Exploring a nanobody interface on an Actinomycetes protein

Let's begin with the surface the binder covers: a stretch of exposed strand, flanked by helices and a loop, where hydrophobic side chains sit among glutamates. It belongs to an unannotated protein from Actinomycetes, and our sequence may be just one domain of it. The binder is a nanobody of 120 residues, numbered sequentially along the chain rather than by an antibody scheme. All the structures and outcomes here are computed predictions about the interface, and none is measured.

Here is the target: MTWPRVDGMRSLELGSPGEMRARLNGLVIEGRKRATAGLVEEYEQEGEAFEHVGERLVLLHDDGTPAGTVEVTSVELTTFGEVPWEFAQSEGEGHRDLEHWREGHRRFWASEGREVHDDTSLLMIGIRYVG

Here is the starting binder: EVQLVESGGGLVQAGGSLRLSCAASGFTFSDVQMTWYRQAPGKEREWVAAITRGGSLLYADSVKGRFTISRDNSKNTVYLQMNSLKPEDTAVYYCNVYTLGSDGRGSEYWGQGTQVTVSS

In the starting model, the binder's Q33, W47, A50 and L58 gather around target L77, while its Y98 lies along target S74, V75 and E76. From CDR2, T52 and S56 hydrogen-bond to target E82, and R53 forms a salt bridge with target E76. This design is our first running best, and each variant is built on the running best of the moment.

1. We start with T52F/R53Y/G106T. Binder T52 packs against target T78 and bonds to E82, R53 pairs with target E76, and G106 in CDR3 only grazes target T73 and S74. The predicted affinity falls far below that of the running best. The model cannot place this variant with confidence, so we have no new contacts to read. Trading polar partners of glutamates for aromatic rings is a plausible cause, but we cannot separate the three mutations.

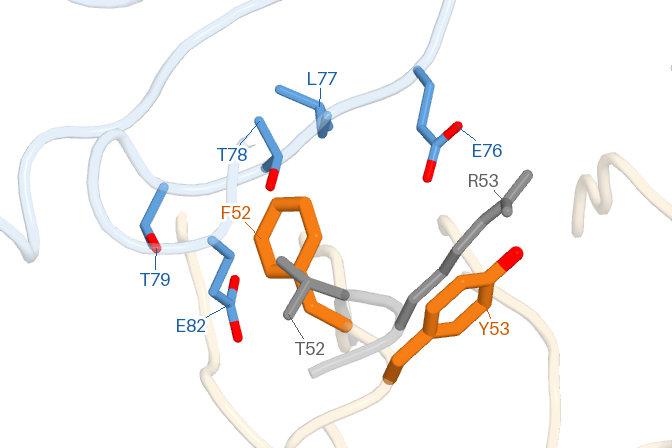
T52F and R53Y are laid onto the earlier pose near target E76, T78 and E82, with old side chains gray, new ones orange and target residues blue. The close-ups each come from a single predicted structure, whose polar contacts are dashed; the discussion ignores those that don't recur across predictions.

2. Next comes T35F, in CDR1, where the threonine just brushes target L77. Carrying T35F, the binder is predicted to bind much worse than the running best. The ring does pack against L77, but binder E108 loses its contact with target V53. Perhaps the neighboring residues in this design accommodate the ring poorly; the contacts alone hardly explain so large a drop.

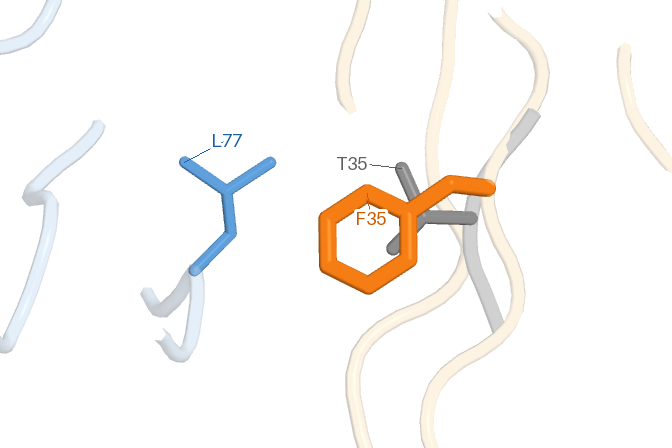
T35F is shown beside target L77.

3. Now take S56A, at a CDR2 serine that hydrogen-bonds to target E82. With S56A, the modelled interaction is undermined. Alanine makes only glancing contact with target T79 and E82. Since the mutation simply removes a hydroxyl, the lost bond to the carboxylate is the likely reason.

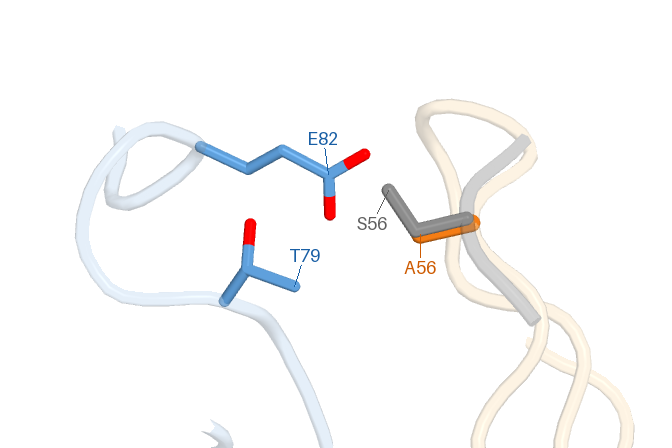
S56A is shown with target T79 and E82.

4. With T35A we return to the threonine at the fringe of target L77. Introducing T35A increases the binder's predicted affinity, and this variant becomes the running best. Alanine makes no lasting target contact, so the contacts do not explain the gain. Threonine's branched, polar side chain may simply be an awkward fit here.

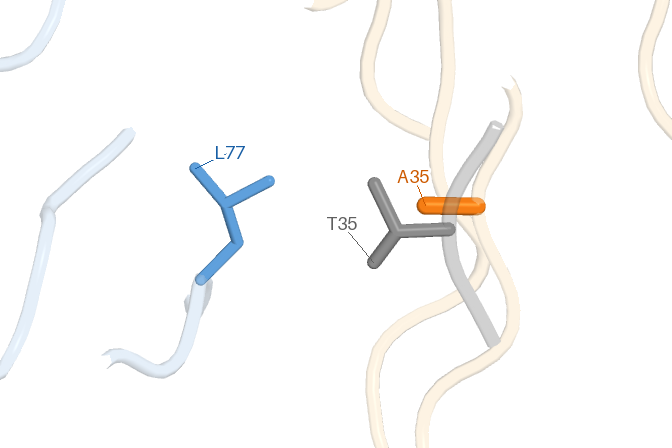
T35A is shown next to target L77.

5. Consider T52R, which replaces the threonine touching target T78 and bonded to E82. The computed verdict is binding greatly weakened relative to the running best. Locally, arginine looks attractive: it forms a salt bridge with E82 and hydrogen-bonds to T78 and the backbone of L77. Elsewhere, binder R105 picks up target V53, but binder R53, L58 and D61 lose their packing against target E76, S121 and E44, respectively. The long side chain probably makes its bonds at the expense of the surrounding fit.

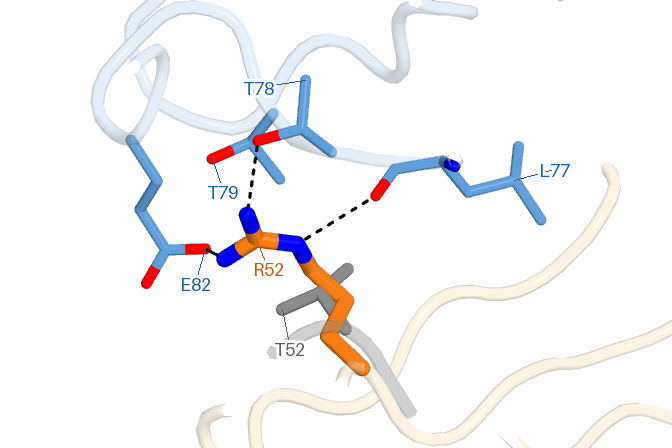
T52R is shown among target L77, T78, T79 and E82.

6. Here we combine S30R/A35T/G54R. Neither S30 nor A35 has a steady target contact, and G54 in CDR2 lightly touches target E82. This form of the binder is predicted to grip the target far less tightly. R30 finds no partner, T35 brushes L77 again, and R54 packs against E82 without a salt bridge, while binder Y98 loses target E76. Undoing the favorable T35A probably contributes, though the arginines may also carry a cost.

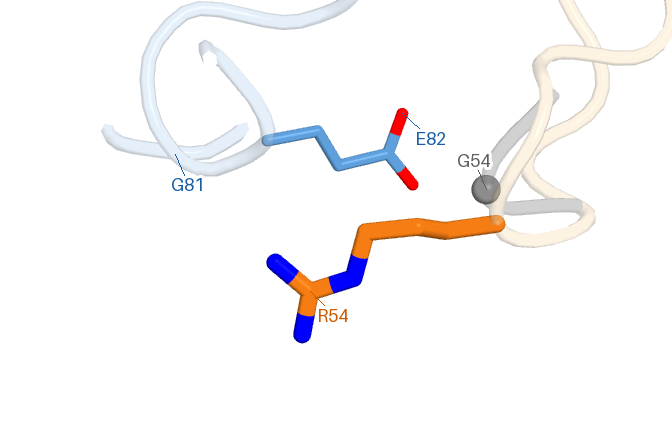
G54R is shown near target G81 and E82.

7. We move to CDR3 for G104Y, where the glycine skims target S74. Predicted affinity stays about level with the running best, which we keep. The tyrosine hydrogen-bonds to target E76 and packs against target E86 and F87. Those additions may be offset by the cost of ordering a loop or stripping water from polar groups.

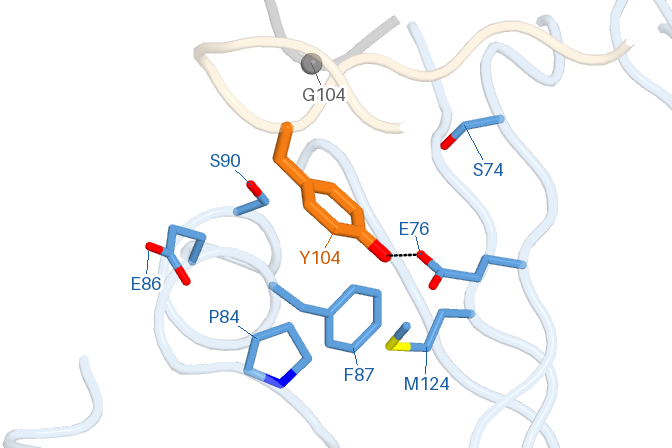
G104Y is shown with target S74, E76, E86, F87 and their neighbors.

8. Back in CDR2, we have G54S/S56Y/L58Y. G54 grazes target E82, S56 bonds to it, and L58 rests on target L77, T78 and S121. Carrying these mutations, the binder is expected to bind much worse than the running best. It adopts a different pose: S54 has no steady contact, Y56 lies against target G47, and Y58 bonds to the G47 backbone and packs against target E48 and A49. The original site probably cannot accommodate this combination, which also removes the useful serine at 56.

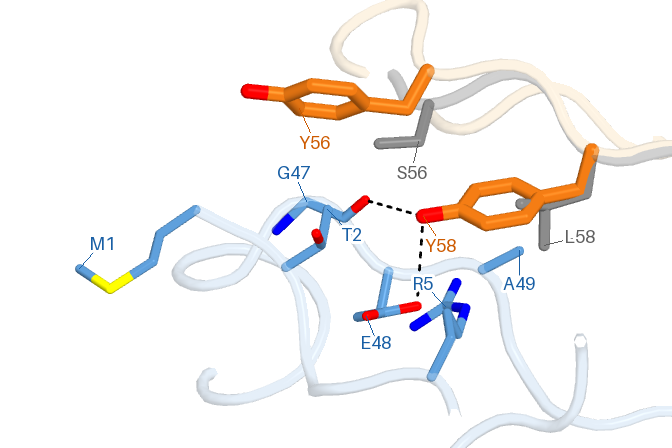
S56Y and L58Y are shown near target G47, E48 and A49, with the old binder superimposed on the variant's pose.

9. Y98P changes the CDR3 tyrosine lying across target S74, V75 and E76. With Y98P, the predicted interaction is reinforced, and we carry it forward alongside A35. Proline keeps only the contact with E76, while binder Y37 gains packing against target F50. Proline restricts the backbone, so it may hold CDR3 in a helpful shape, or losing the large ring may let the surfaces settle together.

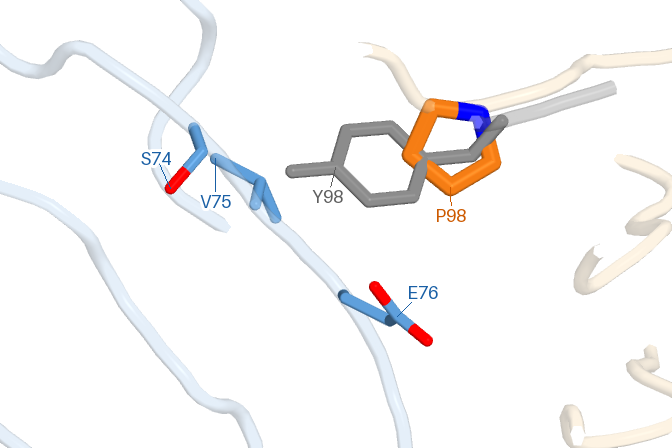
Y98P is shown along target S74, V75 and E76.

10. Now we see L58Y by itself, replacing a leucine that here contacts target L77 and S121. Introducing L58Y sharply decreases the predicted affinity. No reliable pose emerges. The likely reading is that leucine's shape suits this spot, whereas a longer, rigid ring with a polar tip does not.

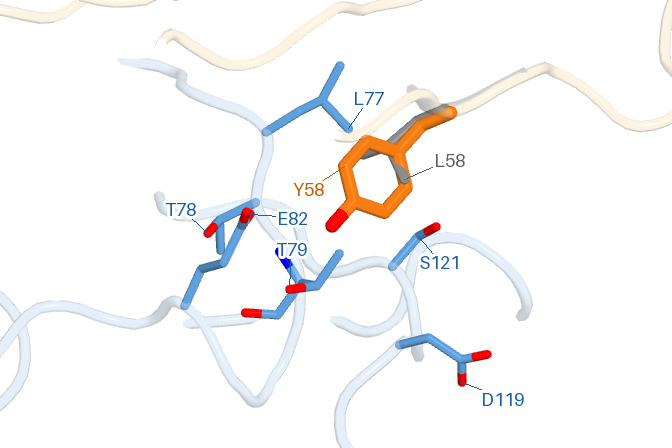
L58Y is laid onto the earlier pose near target L77, T78 and S121.

11. T52S takes a methyl group from the threonine that meets target T78 and E82. The computed call is binding much weaker than in the running best, and the model finds no convincing placement. Serine still offers a hydroxyl, so that group alone is apparently insufficient. Together with the arginine result, this suggests that the position needs threonine's particular shape, packing against T78 while aiming its hydroxyl at E82.

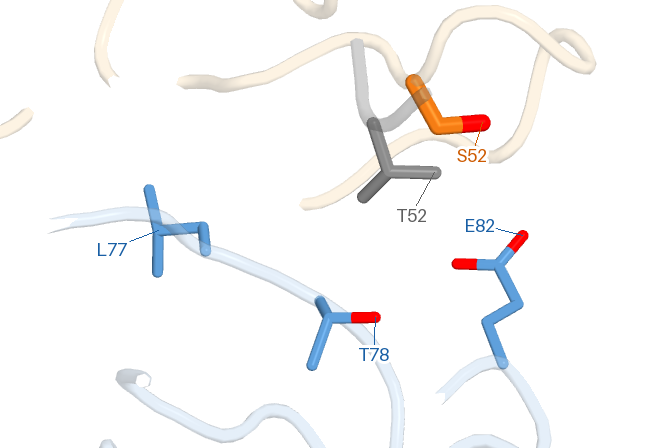
T52S is overlaid on the earlier pose beside target L77, T78 and E82.

12. A50F changes a CDR2 alanine that sits just within reach of target L77. The A50F form is predicted to hold the target far less tightly. Its pose is too uncertain to interpret. A ring is chemically compatible with leucine, so the trouble is probably lack of room between binder W47, T52 and the target strand.

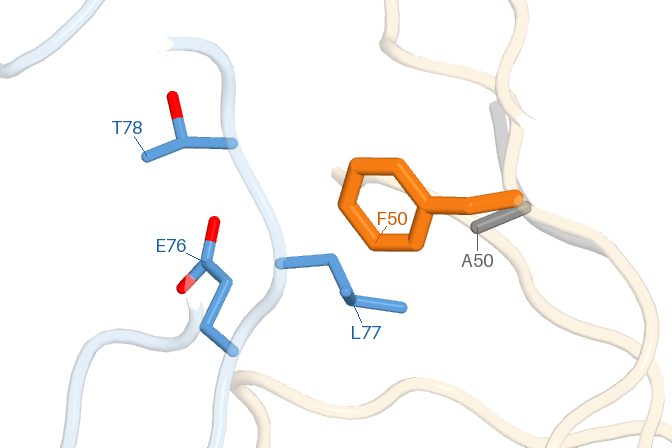
A50F is laid onto the earlier pose near target E76, L77 and T78.

13. Next is A35F/T99S/S107A. A35 has no steady contact, while in CDR3, T99 grazes target T73 and S107 grazes target V53. Predicted affinity improves over the running best, and all three mutations go forward. F35 packs against target F50, V75 and L77; S99 lies against target S74 and hydrogen-bonds to the V75 backbone; A107 still only brushes V53. Binder G54 gains a backbone bond to target E82, L58 regains T78, and P98 shifts from E76 to V75, while binder Y37 and D61 give up packing on target F50 and E44. Remember that F35 fared badly in variant 2, where it reached only L77. The altered CDR3, including P98, may now let it settle into the whole hydrophobic patch, although no single mutation can take the credit.

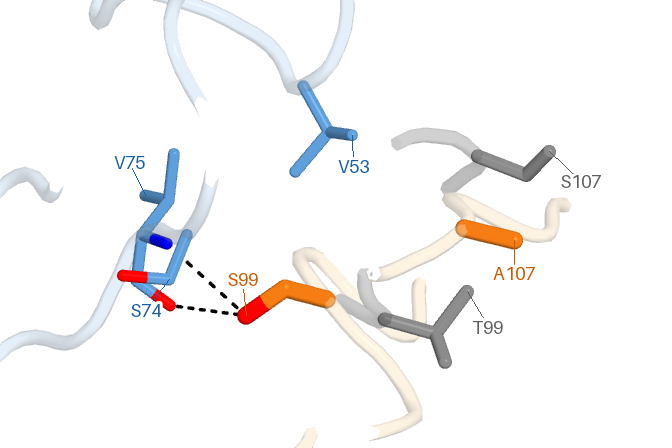
T99S and S107A are shown near target V53, S74 and V75, with the old binder superimposed on the variant's pose.

14. We turn to A50P/L58I/G106D. A50 now packs against target L77, L58 covers L77, T78 and S121, and G106 lightly touches target V53 and T73. Carrying this set, the binder is predicted to bind far worse than the running best, with no trustworthy pose. Proline could distort the binder's strand, isoleucine branches differently from leucine, and aspartate brings negative charge toward an acidic target. Any of these could be responsible.

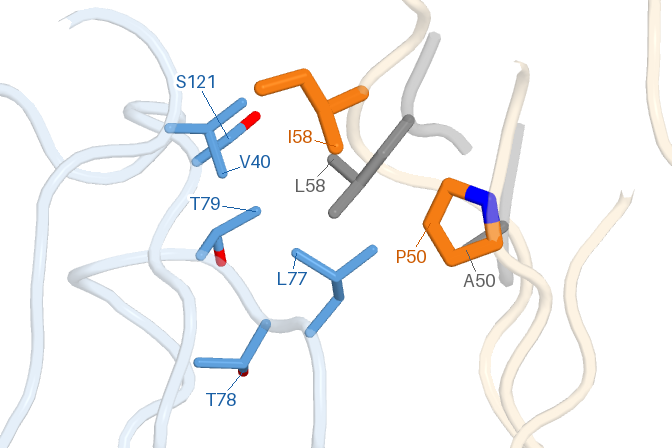
A50P and L58I are laid onto the earlier pose near target V40, L77, T78 and S121.

15. In L58V/S99F/A107L, we replace the leucine over target L77, T78 and S121, the serine bonded to the target V75 backbone, and the alanine skimming target V53. The modelled interaction is severely undermined. V58 reaches only L77, and neither F99 nor L107 keeps a steady contact. Binder W47 gains target V40, but binder F35, A50 and R53 lose packing against target V75, L77 and E76, respectively. Shorter reach at 58 and extra bulk in CDR3 may both loosen the fit.

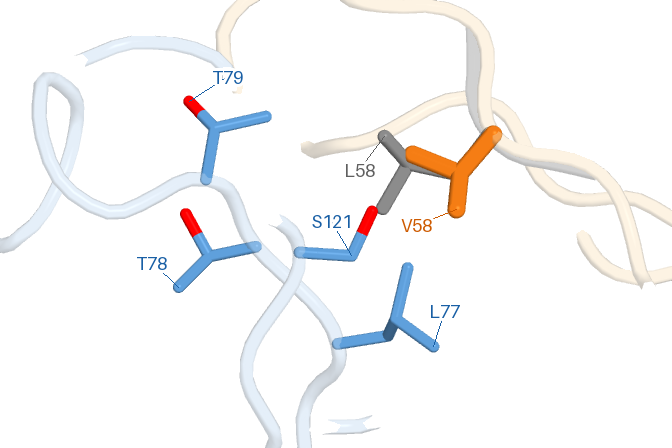
L58V is shown with target L77, T78, T79 and S121.

16. S99R changes only the serine that lies against target S74 and bonds to the V75 backbone. Introducing S99R greatly decreases the predicted affinity. Arginine merely brushes S74, and the backbone bond disappears. Binder W47 and E108 gain target V40 and V53, but binder F35, A50 and L58 lose target V75, L77 and S121, respectively. Much as in the F99 variant, a large side chain seems to keep CDR3 from approaching the strand, disturbing the packing nearby.

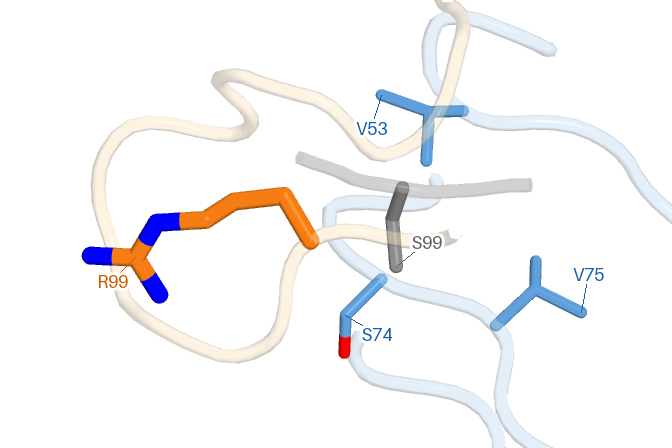
S99R is shown near target V53, S74 and V75.

The best design overall is therefore variant 13, which differs from the start by T35F/Y98P/T99S/S107A. It is predicted to bind far better than the starting nanobody, and its interface is modelled with confidence.

Here is its sequence: EVQLVESGGGLVQAGGSLRLSCAASGFTFSDVQMFWYRQAPGKEREWVAAITRGGSLLYADSVKGRFTISRDNSKNTVYLQMNSLKPEDTAVYYCNVPSLGSDGRGAEYWGQGTQVTVSS

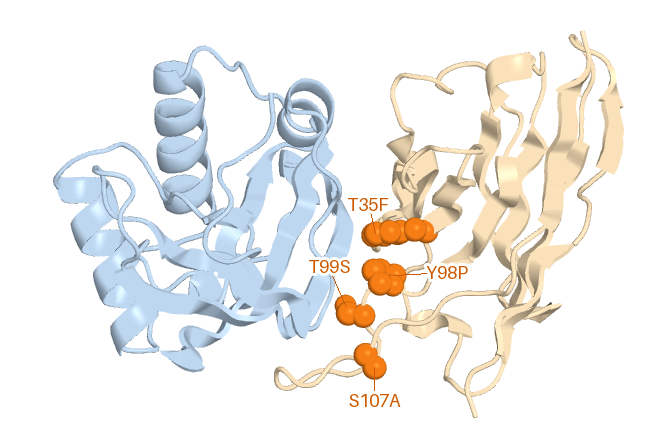
The final complex has the target in pale blue and the binder in pale orange, with side chains that differ from the start as orange spheres.

So what does this target want? The predictions favor hydrophobic packing around target F50, V75 and L77, supplied by binder F35, W47, a small A50 and leucine at 58. F35 is favored only in company with the altered CDR3, where P98 and a small S99 lie close to the target strand. Binder Q33 and S99 hydrogen-bond to that strand's backbone, and at the rim, E108 and W110 meet target H52.

For the target's glutamates, the predictions favor well-placed polar partners: threonine at binder 52 and serine at 56 for E82, with R53 retained opposite E76. They argue against bulk at binder 50, 52 and 99, tyrosine at 58, and trimming T52 or S56. Above all, they favor preserving the fit of the whole interface, since a new salt bridge or ring contact can cost more than it brings.